Interviewer: A glutamate on a helix of our target, a glutaredoxin-like protein from Pezizales, faces the heavy-chain loops of an antibody Fv.

The target sequence is: MHQTLVLFLRRLPIHITLYSRATCSLCDTARTELSQAWEKRPFEYAEVDVMKDDKWRVYEFDVPVIHVSRTIGEKGIEEGEKTRKLMHKFKAAEVVGVMEKVLSEGGVERKEGGVEDGRSY

The starting antibody is: VH: QVKLVESGGGVVQPGRSLRLSCEASGFTVSEVIMHWVRQAPGKGLEWVAVIRPDGGETYYADSVKGRFTISRDNSKNTVFMQMDSLRAEDTAVYYCHRLLNFPPLITDYWGQGTLVTVSS VL: DIQMTQSPSTLSASVGDRVTITCRASQFIGNYLAWYQQKPGKAPKLLIYKASNLHSGVPSRFSGSGSETHFTLTISSLQPDDVATYYCQEADVYPYTFGQGTKVEIK

Computed backbone of the complex, before any changes:
């Protein structure tokens, strides 16, 4: 990873949303793991309280949940099948690994010789 | 409960070397970003160096690049700065700085500083 | 490297006055700007992060505003405890450059 690319962007290439709720010790643990991941590879961050947003009430008993997506332009977040999800318990190394996977999937062109292996059209 | 203690400052002649230490307690230095910041007597703050977690990617201010090396020893929970080819303009109080600009866990801890005086 | 320019260099005001310090970046830094307070003989301490967010334990008379290249720190009612030097710092790209500082004094 090139330091200058990550540090010079106004929006970082990855966005992570934490879905949480009040009175959630696992969510506090998740914030700690996310902070460690952020120190390794910075990302854009938001939190959603699932009890205050009916759209996300589906996660009420699954929190903490994170969605890891690519950012698109200044205001967009890539959604759908390319969004990756971790739930319940996860470590900083897992988060960084998922971020790397999302970045590699978003840049579908080959970086080492020009042929994409295993790609399905 | 977080504490940072710098040591290793002193008076040295130009061209000589010093090694600064920053011993941390209350967190694990290998898992976090650590900075050095200096302040010449009567002057403003100058950012000097950073070491990032794990693989230890480092970055330096142009004024010290090639002469200073930031490193860490995880078994001692300590960050170091090796300062070679010291110059008069390196005279400053050197602070070890723990900074995390991540909104859920904003963190700002400074050591007390250690004075380095470079004079003949 | 990003240049950070503070003004004024020195500011004298009376207790209770509204004090404003400005900081300009030589290039776009979004809202990745911090403000620090430093008293003589002490290490700095963080006041404001991400341009406008008050750090824990900082009195509410402190506020920050601005984005992109122009930022301000405001003390709504200056107190004796606020006599210090104030620094802005960009936290967008290494090196995390500090402004040259603004010394605030009581008349």

What surrounds that glutamate?

Designer: Numbering each chain sequentially, it is target Glu39. Heavy-chain Arg98 forms a salt bridge with it, and the backbone of heavy-chain Ile33 adds a hydrogen bond. Nearby, heavy-chain Phe102 rests in a patch that includes target Leu34, Trp38, Phe43 and Tyr45. Every structure and binding outcome here is computed, not measured.

Interviewer: The first candidate changes heavy-chain leucine 100 to phenylalanine and light-chain tyrosine 94 to valine. Which is predicted to bind more tightly, the candidate or our starting baseline?

Designer: The baseline, by a wide predicted margin. Heavy-chain Leu100 sits against target Trp38 and Glu39, while light-chain Tyr94 has no consistent partner. The candidate cannot be placed reliably. A rigid ring may crowd the glutamate, but either change could be responsible.

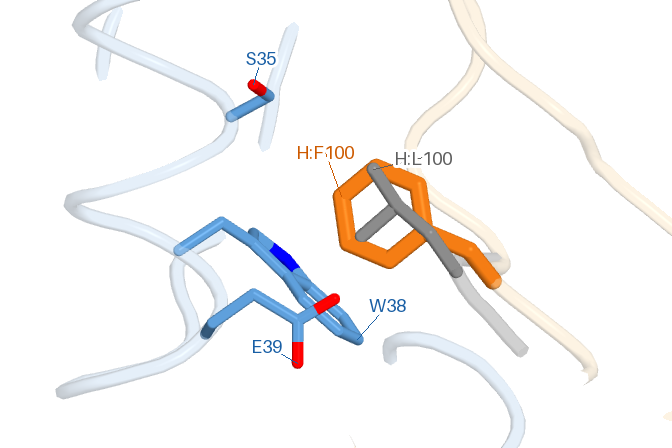
Heavy-chain leucine 100 to phenylalanine, with the old side chain gray, the new one orange, and target Ser35, Trp38 and Glu39 blue. Dashes in these pictures mark polar contacts in a single prediction; a bond that most other predictions lack is treated as absent in the text.

Interviewer: Would heavy-chain arginine 98 to glycine and proline 104 to alanine, with light-chain tyrosine 94 to histidine, be worth keeping?

Designer: No, predicted binding declines sharply. The changes remove the arginine that pairs with target Glu39 and the proline ring lying against target Arg31 and Tyr45. No dependable binding arrangement emerges.

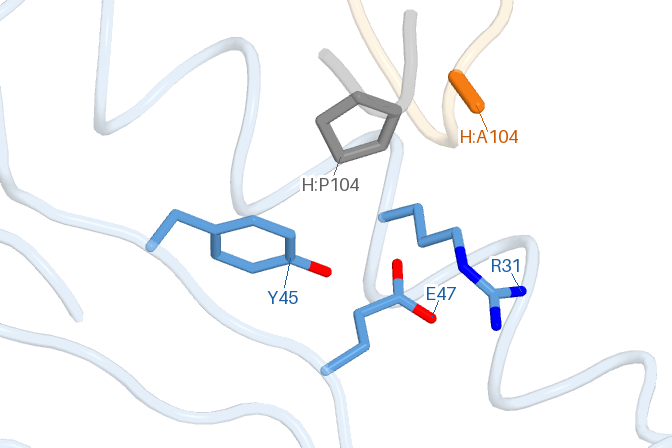
Heavy-chain proline 104 to alanine, overlaid on the earlier pose beside target Arg31, Tyr45 and Glu47.

Interviewer: Does heavy-chain arginine 98 to asparagine, with light-chain valine 93 to isoleucine, help or hurt?

Designer: It hurts badly in the prediction, leaving the pose uncertain. Light-chain Val93 has no regular contact to lose, so I suspect the asparagine, which is short, neutral and unable to form a salt bridge.

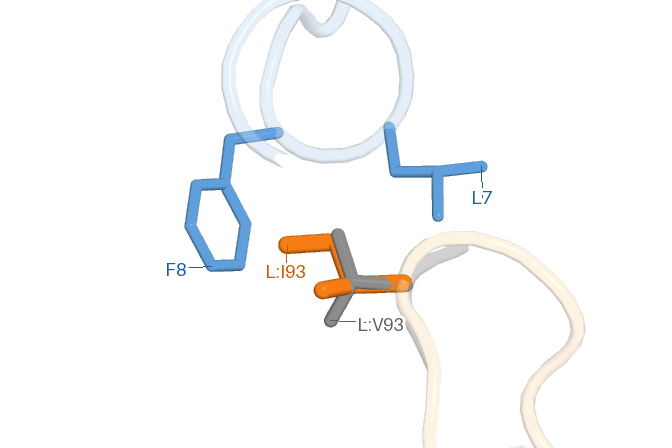
Light-chain valine 93 to isoleucine, overlaid on the earlier pose beside target Leu7 and Phe8.

Interviewer: Take heavy-chain valine 32 to isoleucine and arginine 98 to glycine, plus light-chain tyrosine 32 to phenylalanine and tyrosine 96 to arginine. Is that expected to damage binding?

Designer: It is; modelled binding suffers greatly. In the baseline, heavy-chain Val32 and Arg98 both meet target Glu39, and light-chain Tyr32 grazes target Arg10 and Glu44. The new contacts are unresolved, but an arginine elsewhere apparently does not compensate.

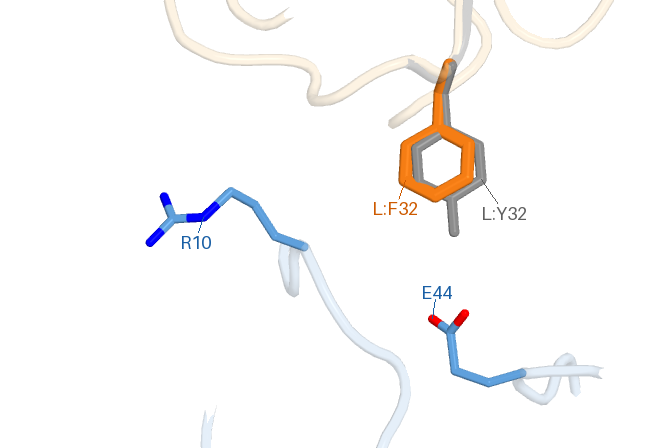
Light-chain tyrosine 32 to phenylalanine, overlaid on the earlier pose beside target Arg10 and Glu44.

Interviewer: Do heavy-chain asparagine 101 to leucine and light-chain alanine 91 to leucine make the antibody less effective?

Designer: No, it is predicted to bind more effectively, and both changes enter the baseline. Heavy-chain position 101 gives up a faint contact with target Trp38, while the longer light-chain Leu91 just reaches target Leu9. Such marginal contacts do not explain the gain.

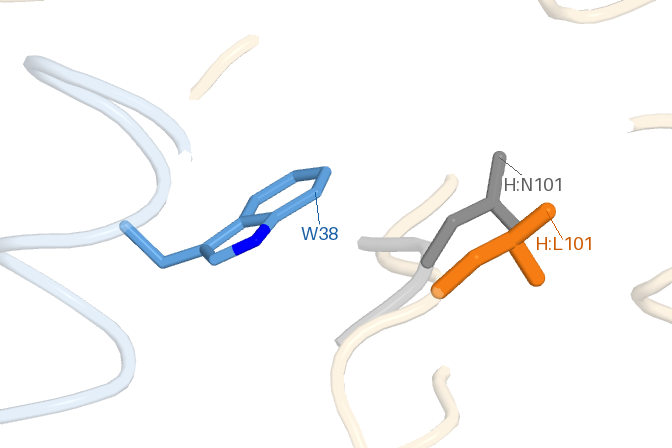
Heavy-chain asparagine 101 to leucine, with target Trp38.

Interviewer: Does computed affinity improve with heavy-chain arginine 98 to lysine, phenylalanine 102 to tryptophan and proline 104 to glutamine, plus light-chain aspartate 92 to valine?

Designer: No, predicted affinity drops steeply. The tryptophan still covers the hydrophobic patch, but the lysine misses target Glu39, and the glutamine keeps only target Tyr45. Light-chain Asp92 has a salt bridge to target Arg10 and hydrogen bonds along that loop; valine loses these and meets target Thr4 and Phe8 as the pose shifts. The lost charge pairs are plausible causes.

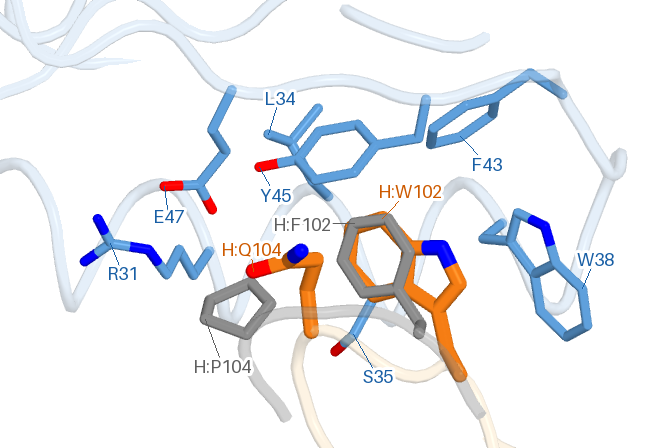
Heavy-chain phenylalanine 102 to tryptophan and proline 104 to glutamine, with target Arg31, Leu34, Trp38, Phe43 and Tyr45.

Interviewer: Compare the baseline with heavy-chain aspartate 54 to serine and arginine 98 to lysine, plus light-chain isoleucine 29 to leucine. Which is predicted to bind more tightly?

Designer: The baseline is expected to. The serine only skims target Lys40, where aspartate sits snugly, and the lysine scarcely reaches target Glu39. The light-chain contact stays faint. Heavy-chain Arg52 gains a salt bridge to target Asp117, which is not enough. Lysine keeps arginine's charge, so reach and hydrogen-bond geometry may matter too.

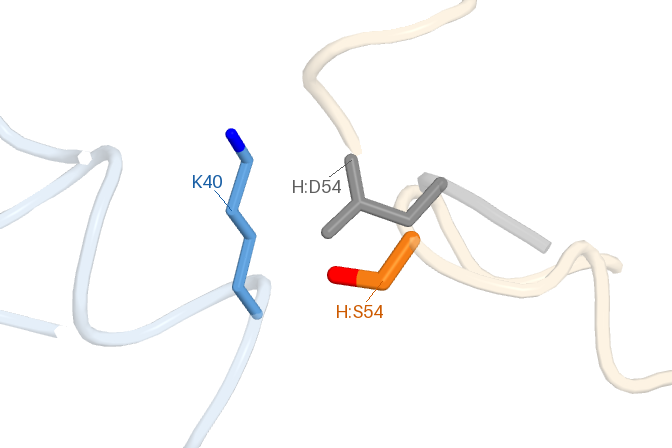
Heavy-chain aspartate 54 to serine, with target Lys40.

Interviewer: Would you keep heavy-chain methionine 34 to isoleucine and arginine 52 to tryptophan?

Designer: No, computed binding falls a long way. Neither side chain at heavy-chain position 34 engages the target. Heavy-chain Arg52 hydrogen-bonds to the backbone of target Glu39, whereas tryptophan leans on that residue and target Lys40. The pose shifts and heavy-chain Pro53 and Asp54 lose contacts, suggesting that the bulky ring displaces its neighbours.

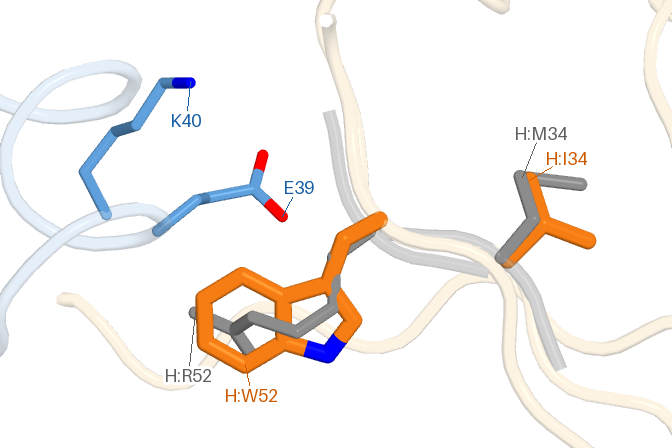
Heavy-chain arginine 52 to tryptophan and methionine 34 to isoleucine near target Glu39 and Lys40, with the old binder overlaid on the new pose.

Interviewer: Do light-chain phenylalanine 28 to tryptophan and tyrosine 32 to isoleucine help or hurt?

Designer: Neither, by prediction, so the baseline stays. The tryptophan turns a glancing contact into fuller packing against target Leu7 and Arg10. The isoleucine loses the tyrosine's packing on that loop and its hydrogen bond to the backbone of target Leu9. Gain and loss may cancel.

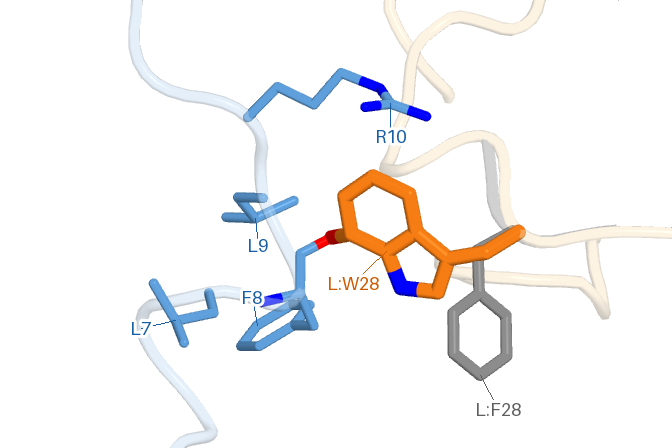
Light-chain phenylalanine 28 to tryptophan near target Leu7 through Arg10, with the old binder overlaid on the new pose.

Interviewer: Assess whether heavy-chain isoleucine 33 to arginine and leucine 105 to glutamate, with light-chain phenylalanine 28 to arginine, damage modelled binding.

Designer: They do; predicted binding suffers severely. Heavy-chain Arg33 keeps the backbone hydrogen bond to target Glu39 and adds a salt bridge, but the pose moves. Heavy-chain Glu105 only brushes target Ser35, and light-chain Arg28 lands near target Arg10, where like charges probably repel. An extra salt bridge need not improve the whole interface.

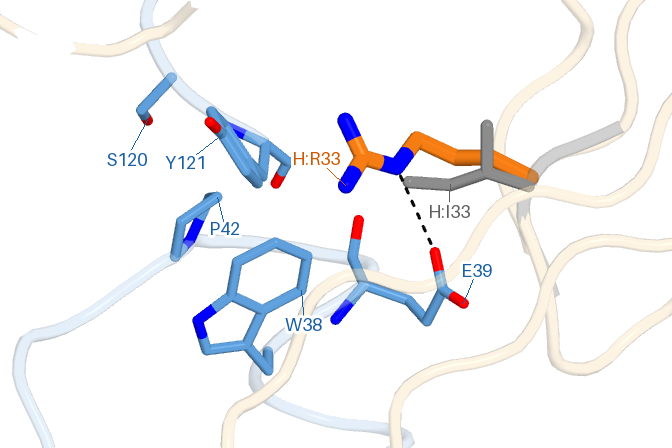
Heavy-chain isoleucine 33 to arginine near target Trp38, Glu39 and Tyr121, with the old binder overlaid on the new pose.

Interviewer: Is the antibody less effective with heavy-chain proline 53 to threonine, arginine 98 to serine and leucine 105 to glycine?

Designer: Yes, far less in the prediction, with no trustworthy placement. Gone are the proline ring against target Glu39 and Lys40, the arginine's salt bridge and the leucine's light contact with the helix. The arginine is again a suspect.

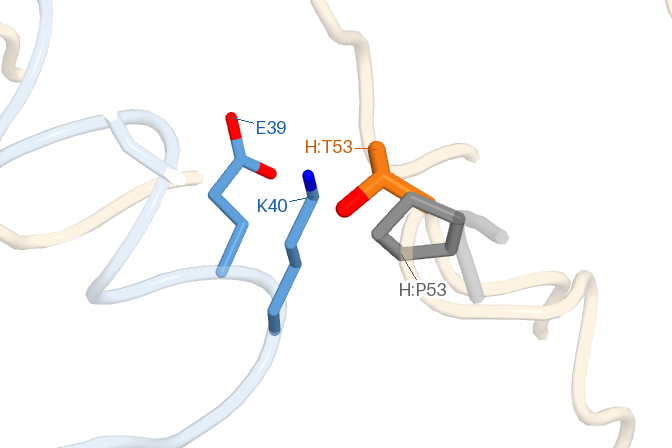
Heavy-chain proline 53 to threonine, overlaid on the earlier pose beside target Glu39 and Lys40.

Interviewer: Tell me whether heavy-chain isoleucine 33 to threonine, proline 53 to glycine and leucine 105 to phenylalanine improve predicted affinity.

Designer: No, expected affinity drops heavily. The threonine adds a hydrogen bond to target Glu39, and the phenylalanine settles against target Arg31, Thr32 and Ser35. However, heavy-chain positions 33, 53 and 100 all stop packing around the glutamate. That enclosure may matter more than the additions, and glycine may also loosen its loop.

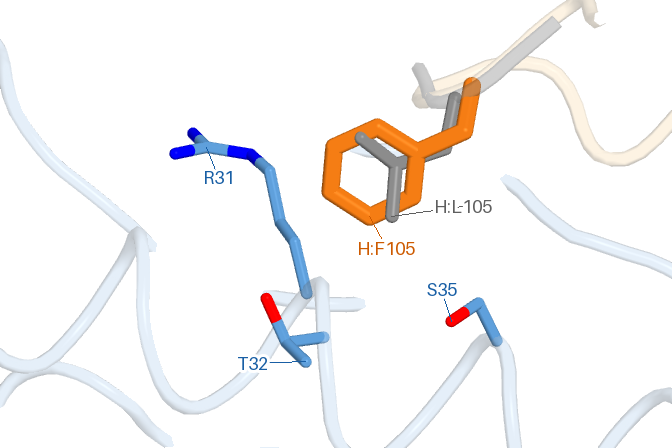
Heavy-chain leucine 105 to phenylalanine, with target Arg31, Thr32 and Ser35.

Interviewer: Which is expected to bind more tightly, the baseline or a candidate with heavy-chain glutamate 31 to lysine, glutamate 57 to glycine, leucine 100 to asparagine and threonine 107 to valine?

Designer: The candidate is predicted to, and it becomes the baseline. Where leucine offers only packing, heavy-chain Asn100 hydrogen-bonds to target Ser35 and Glu39, so a compact amide seems to suit this spot. Heavy-chain Lys31 also replaces a negative charge near that glutamate, while the other changed positions make no steady contact. No single change can take the credit.

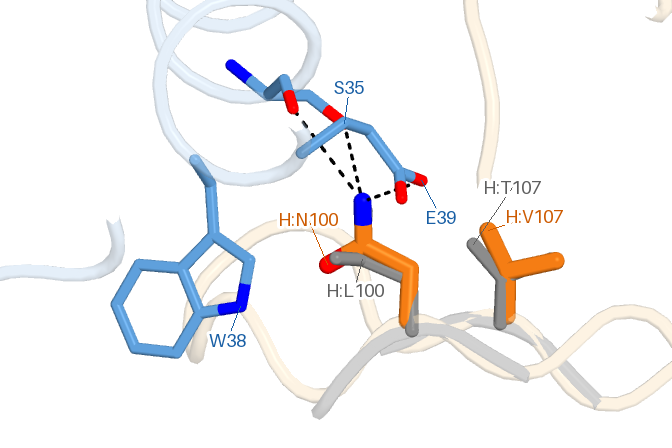
Heavy-chain leucine 100 to asparagine and threonine 107 to valine, with target Ser35, Trp38 and Glu39 and the old binder overlaid on the new pose.

Interviewer: Are heavy-chain methionine 34 to isoleucine and isoleucine 106 to proline, with light-chain tyrosine 96 to leucine, worth adopting?

Designer: Yes, modelled binding improves, and all join the baseline. Light-chain position 96 trades a hydrogen bond to target Ser120 for packing, and the backbone of light-chain Leu91 now bonds to that serine. The smaller side chain may let the target's tail settle closer. The heavy-chain changes lack stable target contacts, so any contribution is probably indirect.

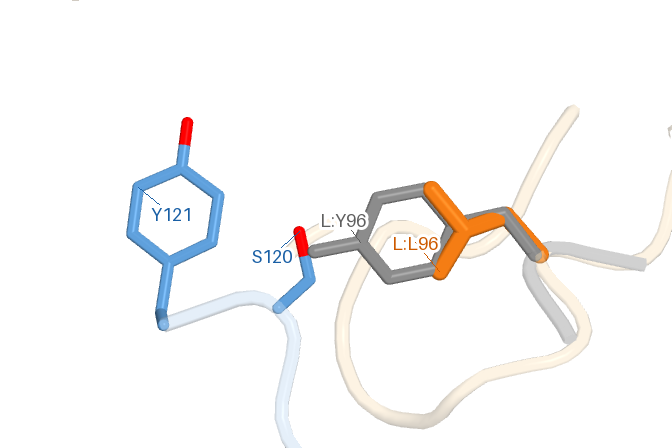
Light-chain tyrosine 96 to leucine, with target Ser120 and Tyr121.

Interviewer: Does heavy-chain tyrosine 59 to proline, with light-chain valine 93 to isoleucine, help or hurt?

Designer: Neither; predicted binding is about level, and the baseline stands. The proline loses the tyrosine's hydrogen bond to target Asp117 and its contact with target Gly118, while isoleucine meets target Arg119 as valine does. The lost contacts may be dispensable, or offset by light-chain Tyr32 meeting target Arg10.

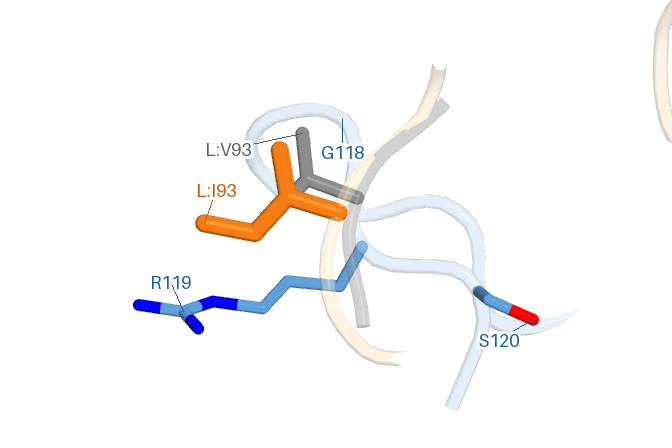
Light-chain valine 93 to isoleucine, with target Gly118, Arg119 and Ser120.

Interviewer: Is computed binding damaged by heavy-chain isoleucine 33 to glutamate and proline 103 to asparagine, plus light-chain aspartate 92 to proline?

Designer: It is, severely, according to the prediction. The antibody adopts a different pose, with heavy-chain Asn103 bonding to target Ser35 and Glu39. Heavy-chain Glu33 loses the isoleucine's hold on target Glu39, perhaps through repulsion. Light-chain Pro92 loses the aspartate's salt bridges to target Arg10 and Arg119 and its backbone bond to target Ser120.

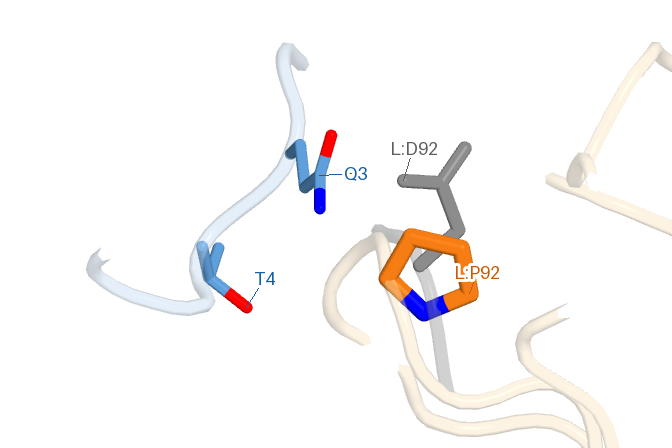
Light-chain aspartate 92 to proline near target Gln3 and Thr4, with the old binder overlaid on the new pose.

Interviewer: Which design comes out best overall?

Designer: The current baseline, with a confidently modelled interface and far better predicted binding than the start. It carries heavy-chain Lys31, Ile34, Gly57, Asn100, Leu101, Pro106 and Val107, with light-chain Leu91 and Leu96.

Its sequence is: VH: QVKLVESGGGVVQPGRSLRLSCEASGFTVSKVIIHWVRQAPGKGLEWVAVIRPDGGGTYYADSVKGRFTISRDNSKNTVFMQMDSLRAEDTAVYYCHRLNLFPPLPVDYWGQGTLVTVSS VL: DIQMTQSPSTLSASVGDRVTITCRASQFIGNYLAWYQQKPGKAPKLLIYKASNLHSGVPSRFSGSGSETHFTLTISSLQPDDVATYYCQELDVYPLTFGQGTKVEIK

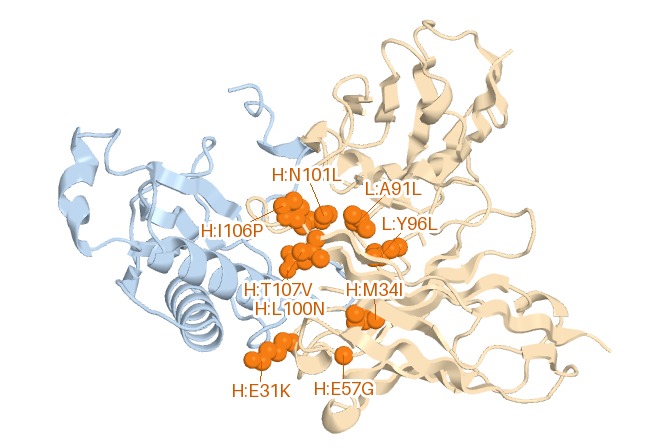
The final complex, with the target pale blue, the binder pale orange and side chains that differ from the start as orange spheres.

Interviewer: What does this target want from a binder?

Designer: The predictions favor enclosing target Glu39 with heavy-chain residues: arginine at 98, a small hydrogen-bonding side chain at 100, and compact nonpolar Val32, Ile33 and Pro53. They favor an aromatic ring at heavy-chain 102, followed by prolines, over the patch around target Trp38 and Tyr45. On the light chain, they favor aspartate at 92 between target Arg10 and Arg119, with Leu91, Tyr94 and Leu96 holding the target's tail.

Because the changes come in groups, individual preferences remain inferences. Still, every candidate that replaces heavy-chain Arg98 fares worse, even with lysine. The predictions also discourage bulky rings at heavy-chain 52 and 100, either charge at heavy-chain 33, a positive charge beside target Arg10, and giving up light-chain Asp92.